# Reading a minibinder's interface with a YokE-like PH domain

The target is a YokE-like PH domain-containing protein from Bacillaceae.

Target sequence: MKKIREYLVDVAEEQLRDEVNTTSFTKSELELLPIILEDGETVHRVMSGRADQKLGKLMATNKRVIYLRTYSAGSSDMETFYFGEIQSITQNKTKGLSGQNVDLTFTDITGYAYTVYSILNFSVPSFLEYVHAMNDQ

Starting binder: EEVIPKIVEEIQEVDENGDFVAVLTEYDDGEIQILIADGDEEVHIVLRGWTLEEAKELYRKLVRLILGQ

Predicted structure:
């Protein structure tokens, strides 16, 4: 049972404003998906991650890993790693004052590397299991 | 000319294993975001037009729901 979604439905009638978003994607992200996804491309795993203090969305599709950030001015940026072109994915766990930080570094076959910091770590195993399975084929 | 928002305030909750389960982030453009675990799913809440105090109150209630308090 989805406790948070049930609570937000109950409160929306009395307290929440029309800008509250209860999905895994923000509205800006949803608007961009039809533009950035290729024909026949579907999203299979999603997790939130931060780069240079800005929260974004890591997506694993049937073709690639996408890291998407959107900005209030309407701009966006994107990092892309196609399956078959990912040389390695490394996890790095570091201690913080209040808990563990997990970062993920994607390195492609040219040596280009990009690091995304996990926010809610529980998604990391499922996300990486899918990506490794796809990248090994 | 492109303005990249910066974090003004951030608060975080961890479970008994030290894993983050909830985060509230206030950006300098006035947007407040809550990211919270609900079972095996991430819930992403974007708040505009909310005061920080209102957002913290909502956040605290959500954290209690997740942690069973």
């Amino acid at each position: 049972m989805k406790k948070i979604r049930e609570y937000l439905v109950d409160v929306a009638e009395e307290q929440l404003r029309d800008e509250v978003n209860t999905t895994s994607f923000t509205k800006s992200e949803l608007e961009l998906l039809p533009i950035i996804l290729e024909d026949g491309e579907t999203v299979h795993r999603v997790m939130s991650g931060r780069a240079d203090q800005k929260l974004g969305k890591l997506m694993a599709t049937n073709k690639r890993v996408i890291y998407l950030r959107t900005y209030s001015a309407g701009s966006s940026d994107m990092e892309t790693f196609y399956f078959g072109e990912i040389q390695s994915i490394t996890q790095n766990k570091t201690k913080g004052l209040s808990g563990q930080n997990v970062d993920l570094t994607f390195t492609d076959i040219t040596g280009y590397a990009y690091t995304v910091y996990s926010i809610l770590n529980f998604s990391v195993p499922s996300f990486l299991e899918y990506v490794h399975a796809m990248n090994d084929q | 000319e492109e303005v990249i928002p910066k974090i003004v305030e951030e608060i975080q909750e961890v479970d008994e294993n030290g894993d983050f389960v909830a985060v509230l982030t206030e950006y300098d453009d006035g947007e407040i975001q809550i990211l919270i675990a609900d079972g095996d799913e991430e819930v992403h809440i974007v708040l505009r037009g909310w005061t920080l105090e209102e957002a913290k109150e909502l956040y605290r209630k959500l954290v209690r729901l997740i942690l069973g308090q």

Every structure and every judgment of binding here is computed, and none has been measured.

## 1. V43L

What does a slightly longer side chain do in the binder's fourth strand? V43L is expected to hurt. In the parent, the best design so far, Val43 rests against the target's helical Ile4, whereas the variant has no reliable placement on the target. Valine's compact, beta-branched shape may suit both the strand and the available space.

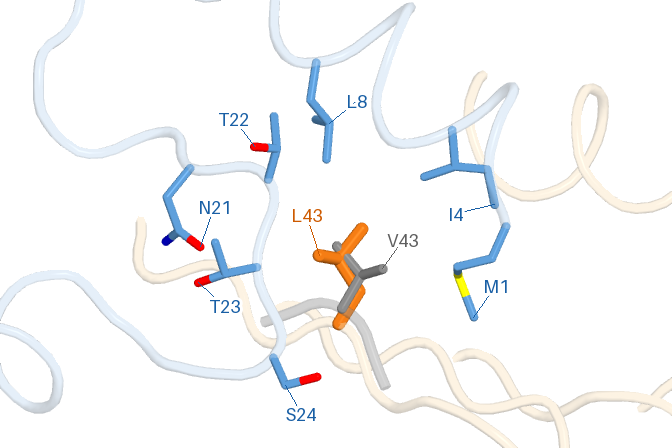
V43L with target residues including Ile4 and Leu8, showing the old side chain in gray, the new in orange and the target in blue. Dashes in these pictures mark polar contacts in a single prediction; the text counts only contacts that most of the models share.

## 2. Q33V

How does valine fare in the third strand? Q33V is predicted to bind more weakly. Gln33 only grazes the target's Leu55, yet with valine the complex becomes uncertain. So faint a contact does not explain the loss.

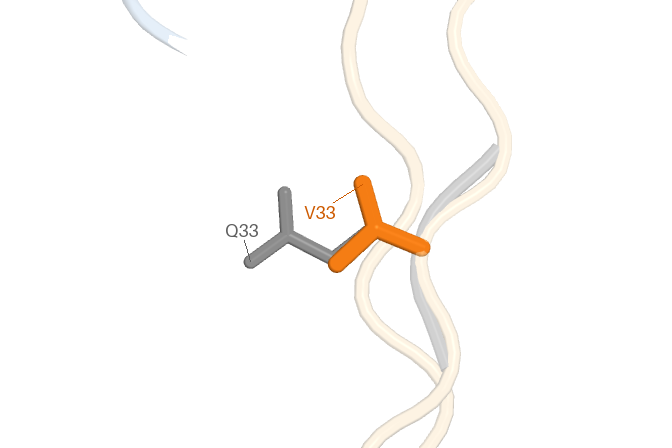
Q33V, with the parent laid onto the variant's pose.

## 3. V21Y

What follows from putting an aromatic ring in the second strand? Weaker binding is predicted for V21Y. Val21 lies just within reach of the target's Leu120, and the tyrosine variant finds no convincing fit. The ring may be too bulky for this position.

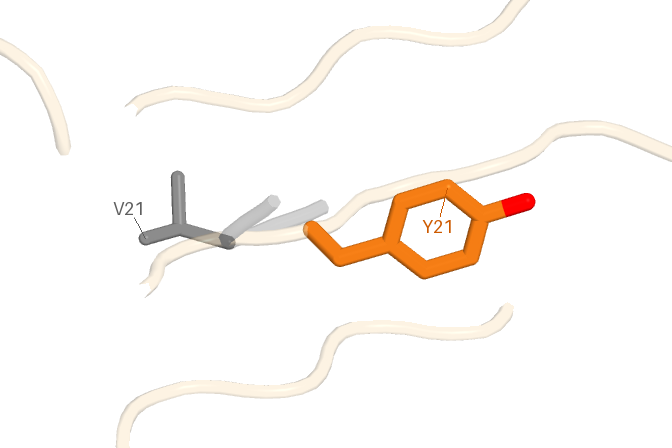
V21Y, with the old binder superimposed on the new.

## 4. G49Y

And if tyrosine replaces a loop glycine? G49Y is also expected to hurt. The backbone of Gly49 hydrogen-bonds to the target's Arg17, but the variant cannot be placed with confidence. Glycine permits backbone angles that other residues resist, which this loop may need.

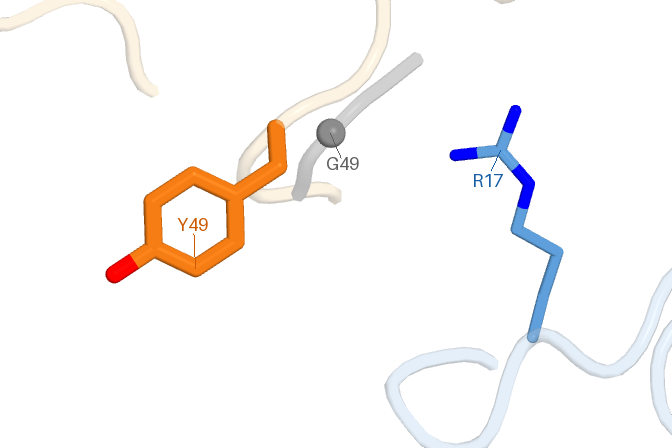
G49Y beside the target's Arg17.

## 5. P5Q

What does glutamine do in place of a proline near the binder's N-terminus? P5Q is predicted to loosen binding. Pro5 lies against the target's Tyr71, and without it no dependable complex emerges. Proline stiffens a loop and pairs well with aromatic rings, so either property could matter.

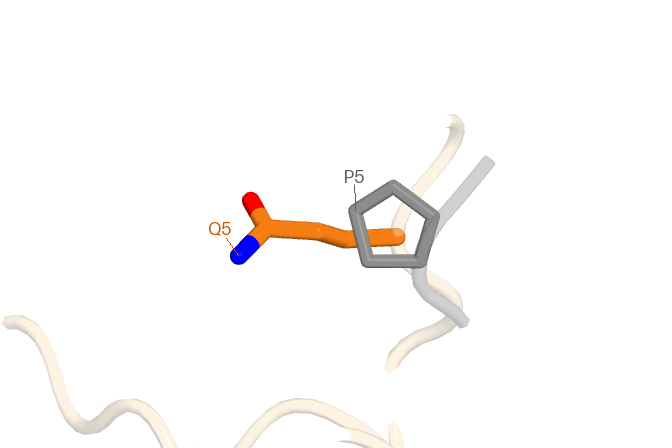
P5Q, with the parent overlaid on the variant.

## 6. L62V

How does the binder's helix respond to a shorter hydrophobic residue? L62V is expected to hurt. Leu62 reaches Ile4 and Tyr7 on a target helix, while the variant's position is unresolved. Valine has less reach and is less suited to helices, both plausible costs.

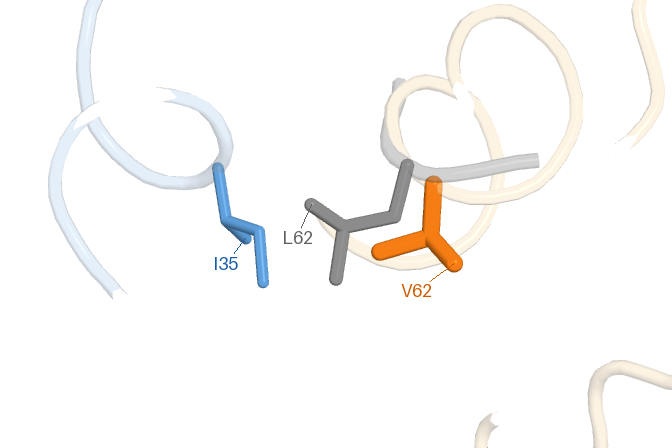
L62V in an overlay of the two binders, with the target's Ile35.

## 7. I7H

What if a residue in the N-terminal loop becomes more polar? The I7H variant is predicted to bind more weakly. Ile7 leans on the target's Gln53, and histidine leaves the binding arrangement in doubt. Although glutamine has a polar tip, its carbon stem may prefer a nonpolar neighbor.

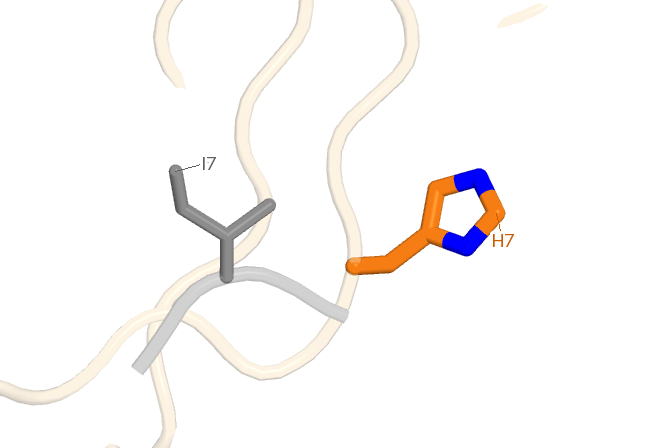
I7H, with the old binder aligned to the new pose.

## 8. E41Y

What comes of trading a loop's negative charge for a ring? E41Y is expected to hurt, so the starting design remains the parent. Glu41 forms salt bridges with the target's Lys2 and Arg5. Neutral tyrosine cannot supply these, which may be why the variant has no trustworthy pose.

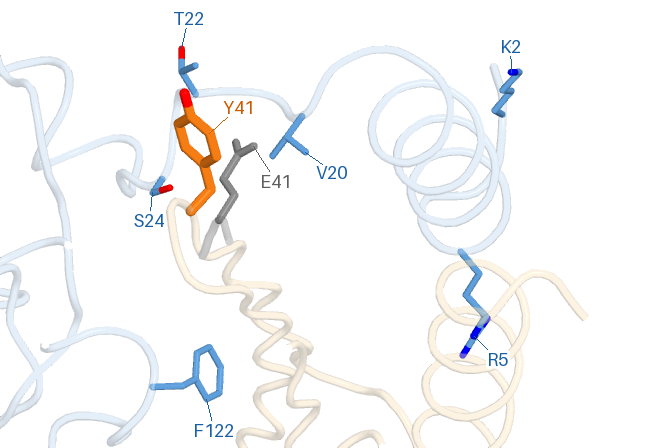
E41Y with target residues including Lys2, Arg5 and Phe122.

## 9. E2I

How does isoleucine compare with glutamate at the start of the chain? E2I is predicted to bind more tightly and becomes the parent. Glu2 scarcely meets the target's Tyr71, whereas Ile2 settles against Tyr71, Ser75 and Asp77. It probably benefits from covering the aromatic ring and from removing a negative charge near Asp77.

Elsewhere, the backbone of binder Ile7 gains a hydrogen bond to target Gln53, and binder Leu62 reaches target Leu8. The binder's Asp38 and Glu41 both let go of target Lys2, and Asp38 loses its hydrogen bond to the backbone of target Lys3.

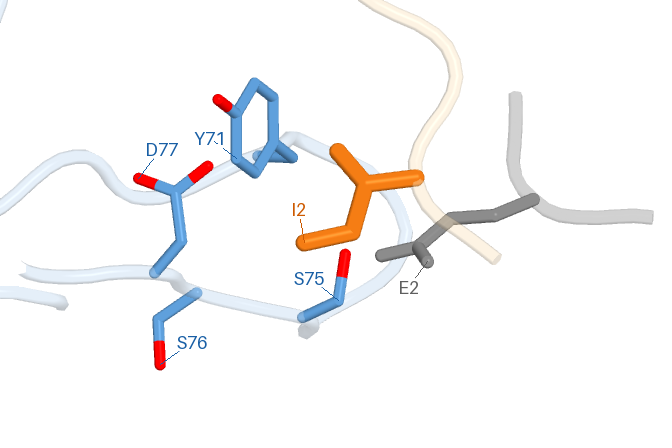
E2I among the target's Tyr71, Ser75, Ser76 and Asp77.

## 10. I4K

What does a positive charge do two residues along? I4K leaves predicted binding about the same and is not kept. Ile4 touches the target's Asp52. Lys4 makes a salt bridge with it and contacts target Tyr71, but also approaches the target's positive Arg69, so attraction and repulsion may cancel.

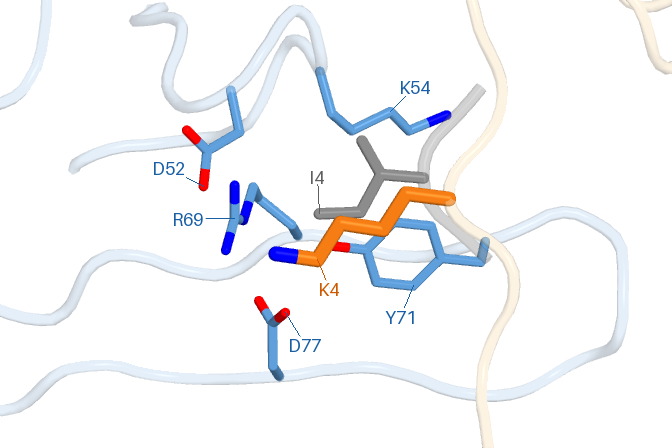
I4K with target residues including Asp52, Arg69 and Tyr71.

## 11. L58P

What happens when proline enters the binder's helix? L58P is expected to hurt badly. Leu58 sits against the target's Tyr7, and the variant yields no credible complex. Proline lacks the backbone NH needed for helical hydrogen bonding, so it probably disturbs the helix as well as this contact.

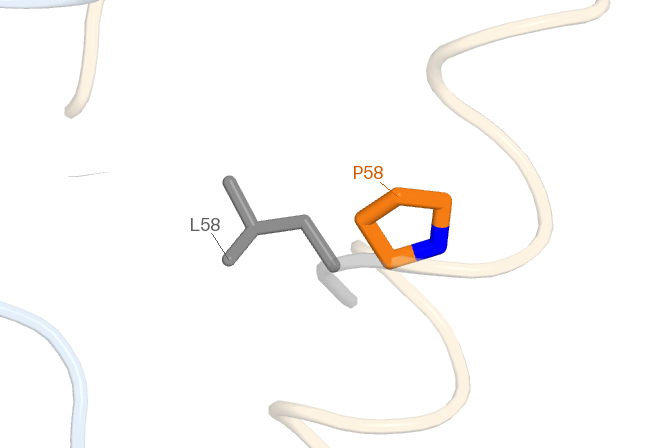
L58P, with the parent superimposed on the variant's pose.

## 12. E41N

How does a small, neutral amide serve at position 41? Much weaker binding is predicted for E41N. In this parent, Glu41 still pairs with the target's Arg5, while the variant has no settled placement. Asparagine is polar but shorter and uncharged, suggesting that polarity alone is insufficient.

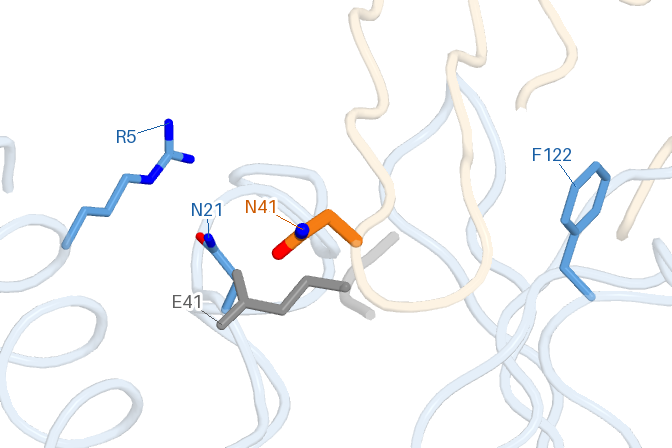
E41N with the target's Arg5, Asn21 and Phe122.

## 13. L58W

What does the largest side chain do at position 58? L58W is expected to help, and it joins E2I in the parent. Where leucine meets the target's Tyr7, tryptophan spans its Leu8, Val11 and Leu16 and hydrogen-bonds to the Val11 backbone. The broad indole seems well matched to this hydrophobic patch, with an NH to offer a backbone carbonyl.

Other contacts shift too: binder Lys6 gains a salt bridge with target Asp52, and binder Val21 reaches target Ser98 and Phe122, while binder Lys61 leaves target Tyr7.

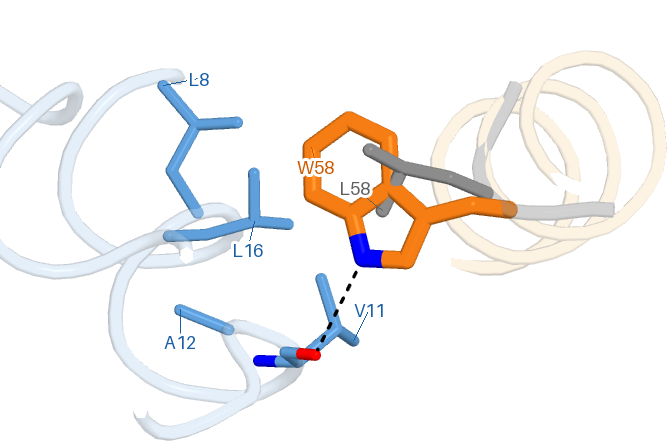
L58W in an overlay of both binders, with the target's Leu8, Val11, Ala12 and Leu16.

## 14. E41H

Where does histidine stand as a replacement for Glu41? E41H is predicted to bind far more weakly. Glutamate now touches the target's Lys3 and Ile4, hydrogen-bonds to the Ile4 backbone and keeps its salt bridge with Arg5. Histidine, mostly neutral, gives no reliable pose. Tyrosine, asparagine and histidine all remove the negative charge, making that the likely common cause.

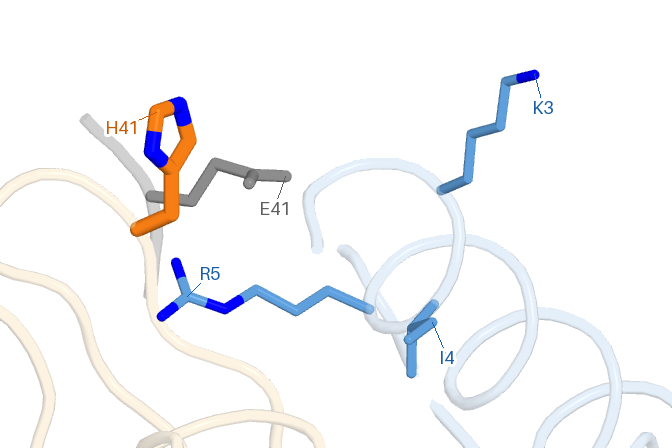
E41H beside the target's Lys3, Ile4 and Arg5.

## 15. H44Q

What changes when glutamine replaces the fourth strand's histidine? H44Q is expected to make little difference, and the parent keeps His44. Both residues contact the target's Thr26 and Leu55 and hydrogen-bond to its Lys57. Similar reach and a hydrogen-bond acceptor appear to be enough, with or without a ring.

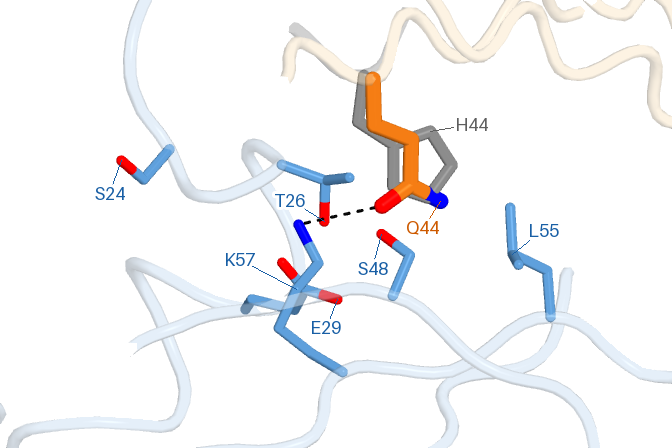
H44Q with target residues including Thr26, Leu55 and Lys57.

## 16. W58F

How does phenylalanine compare with tryptophan in the helix? W58F is expected to hurt, so Trp58 stays. Phe58 still meets the target's Leu8, Val11 and Leu16, but cannot hydrogen-bond to the Val11 backbone. That bond, the larger ring or both probably give tryptophan its advantage.

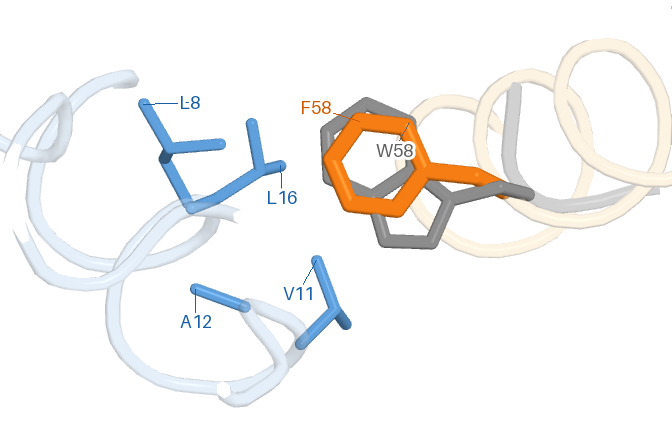
W58F among the target's Leu8, Val11, Ala12 and Leu16.

## 17. Q33H

What does histidine do at position 33 of the third strand? Q33H is predicted to bind much more tightly and is kept. Like glutamine, histidine only brushes the target's Lys54 and Leu55. Binder Glu31 gains contact with target Ser72, while binder Lys6 loses its salt bridge to target Asp52 and binder Glu10 leaves target Leu97. These shifts do not account for so large a gain.

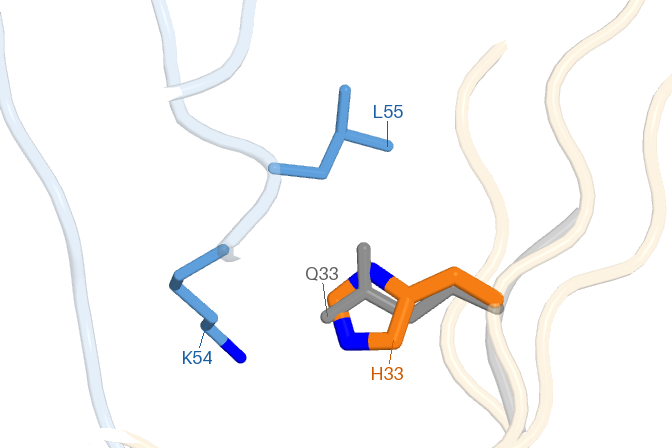
Q33H beside the target's Lys54 and Leu55.

## What the predictions favor

The best design overall combines E2I, L58W and Q33H. It has a confidently modelled interface and is predicted to bind far more tightly than the start.

Final binder: EIVIPKIVEEIQEVDENGDFVAVLTEYDDGEIHILIADGDEEVHIVLRGWTLEEAKEWYRKLVRLILGQ

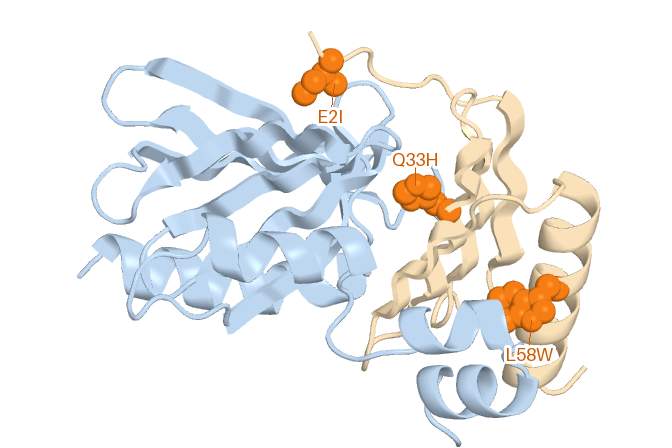
The final complex, with the target pale blue, the binder pale orange and side chains that differ from the start as orange spheres.

Against the target's helical Ile4, Tyr7, Leu8, Val11 and Leu16, the predictions favor hydrophobic binder residues of particular shapes: compact valine at 43, leucine at 62 and tryptophan at 58, which adds a hydrogen bond. Around the target's Tyr71 and Gln53, they favor a nonpolar binder loop carrying Ile2, Pro5 and Ile7.

Among the binder's polar positions, they favor glutamate at 41, facing target Arg5, and either histidine or glutamine at 44, facing target Lys57. Histidine is strongly preferred at 33, for reasons the contacts leave open. Binder Glu10 and Thr25 also engage target Arg50, though no variant tests them.

The predictions argue against neutralizing position 41, putting proline at 58, shrinking Trp58 or Leu62, placing valine at 33, or introducing tyrosine at 21 or 49. A new salt bridge beside a like charge, as at position 4, brings no expected gain.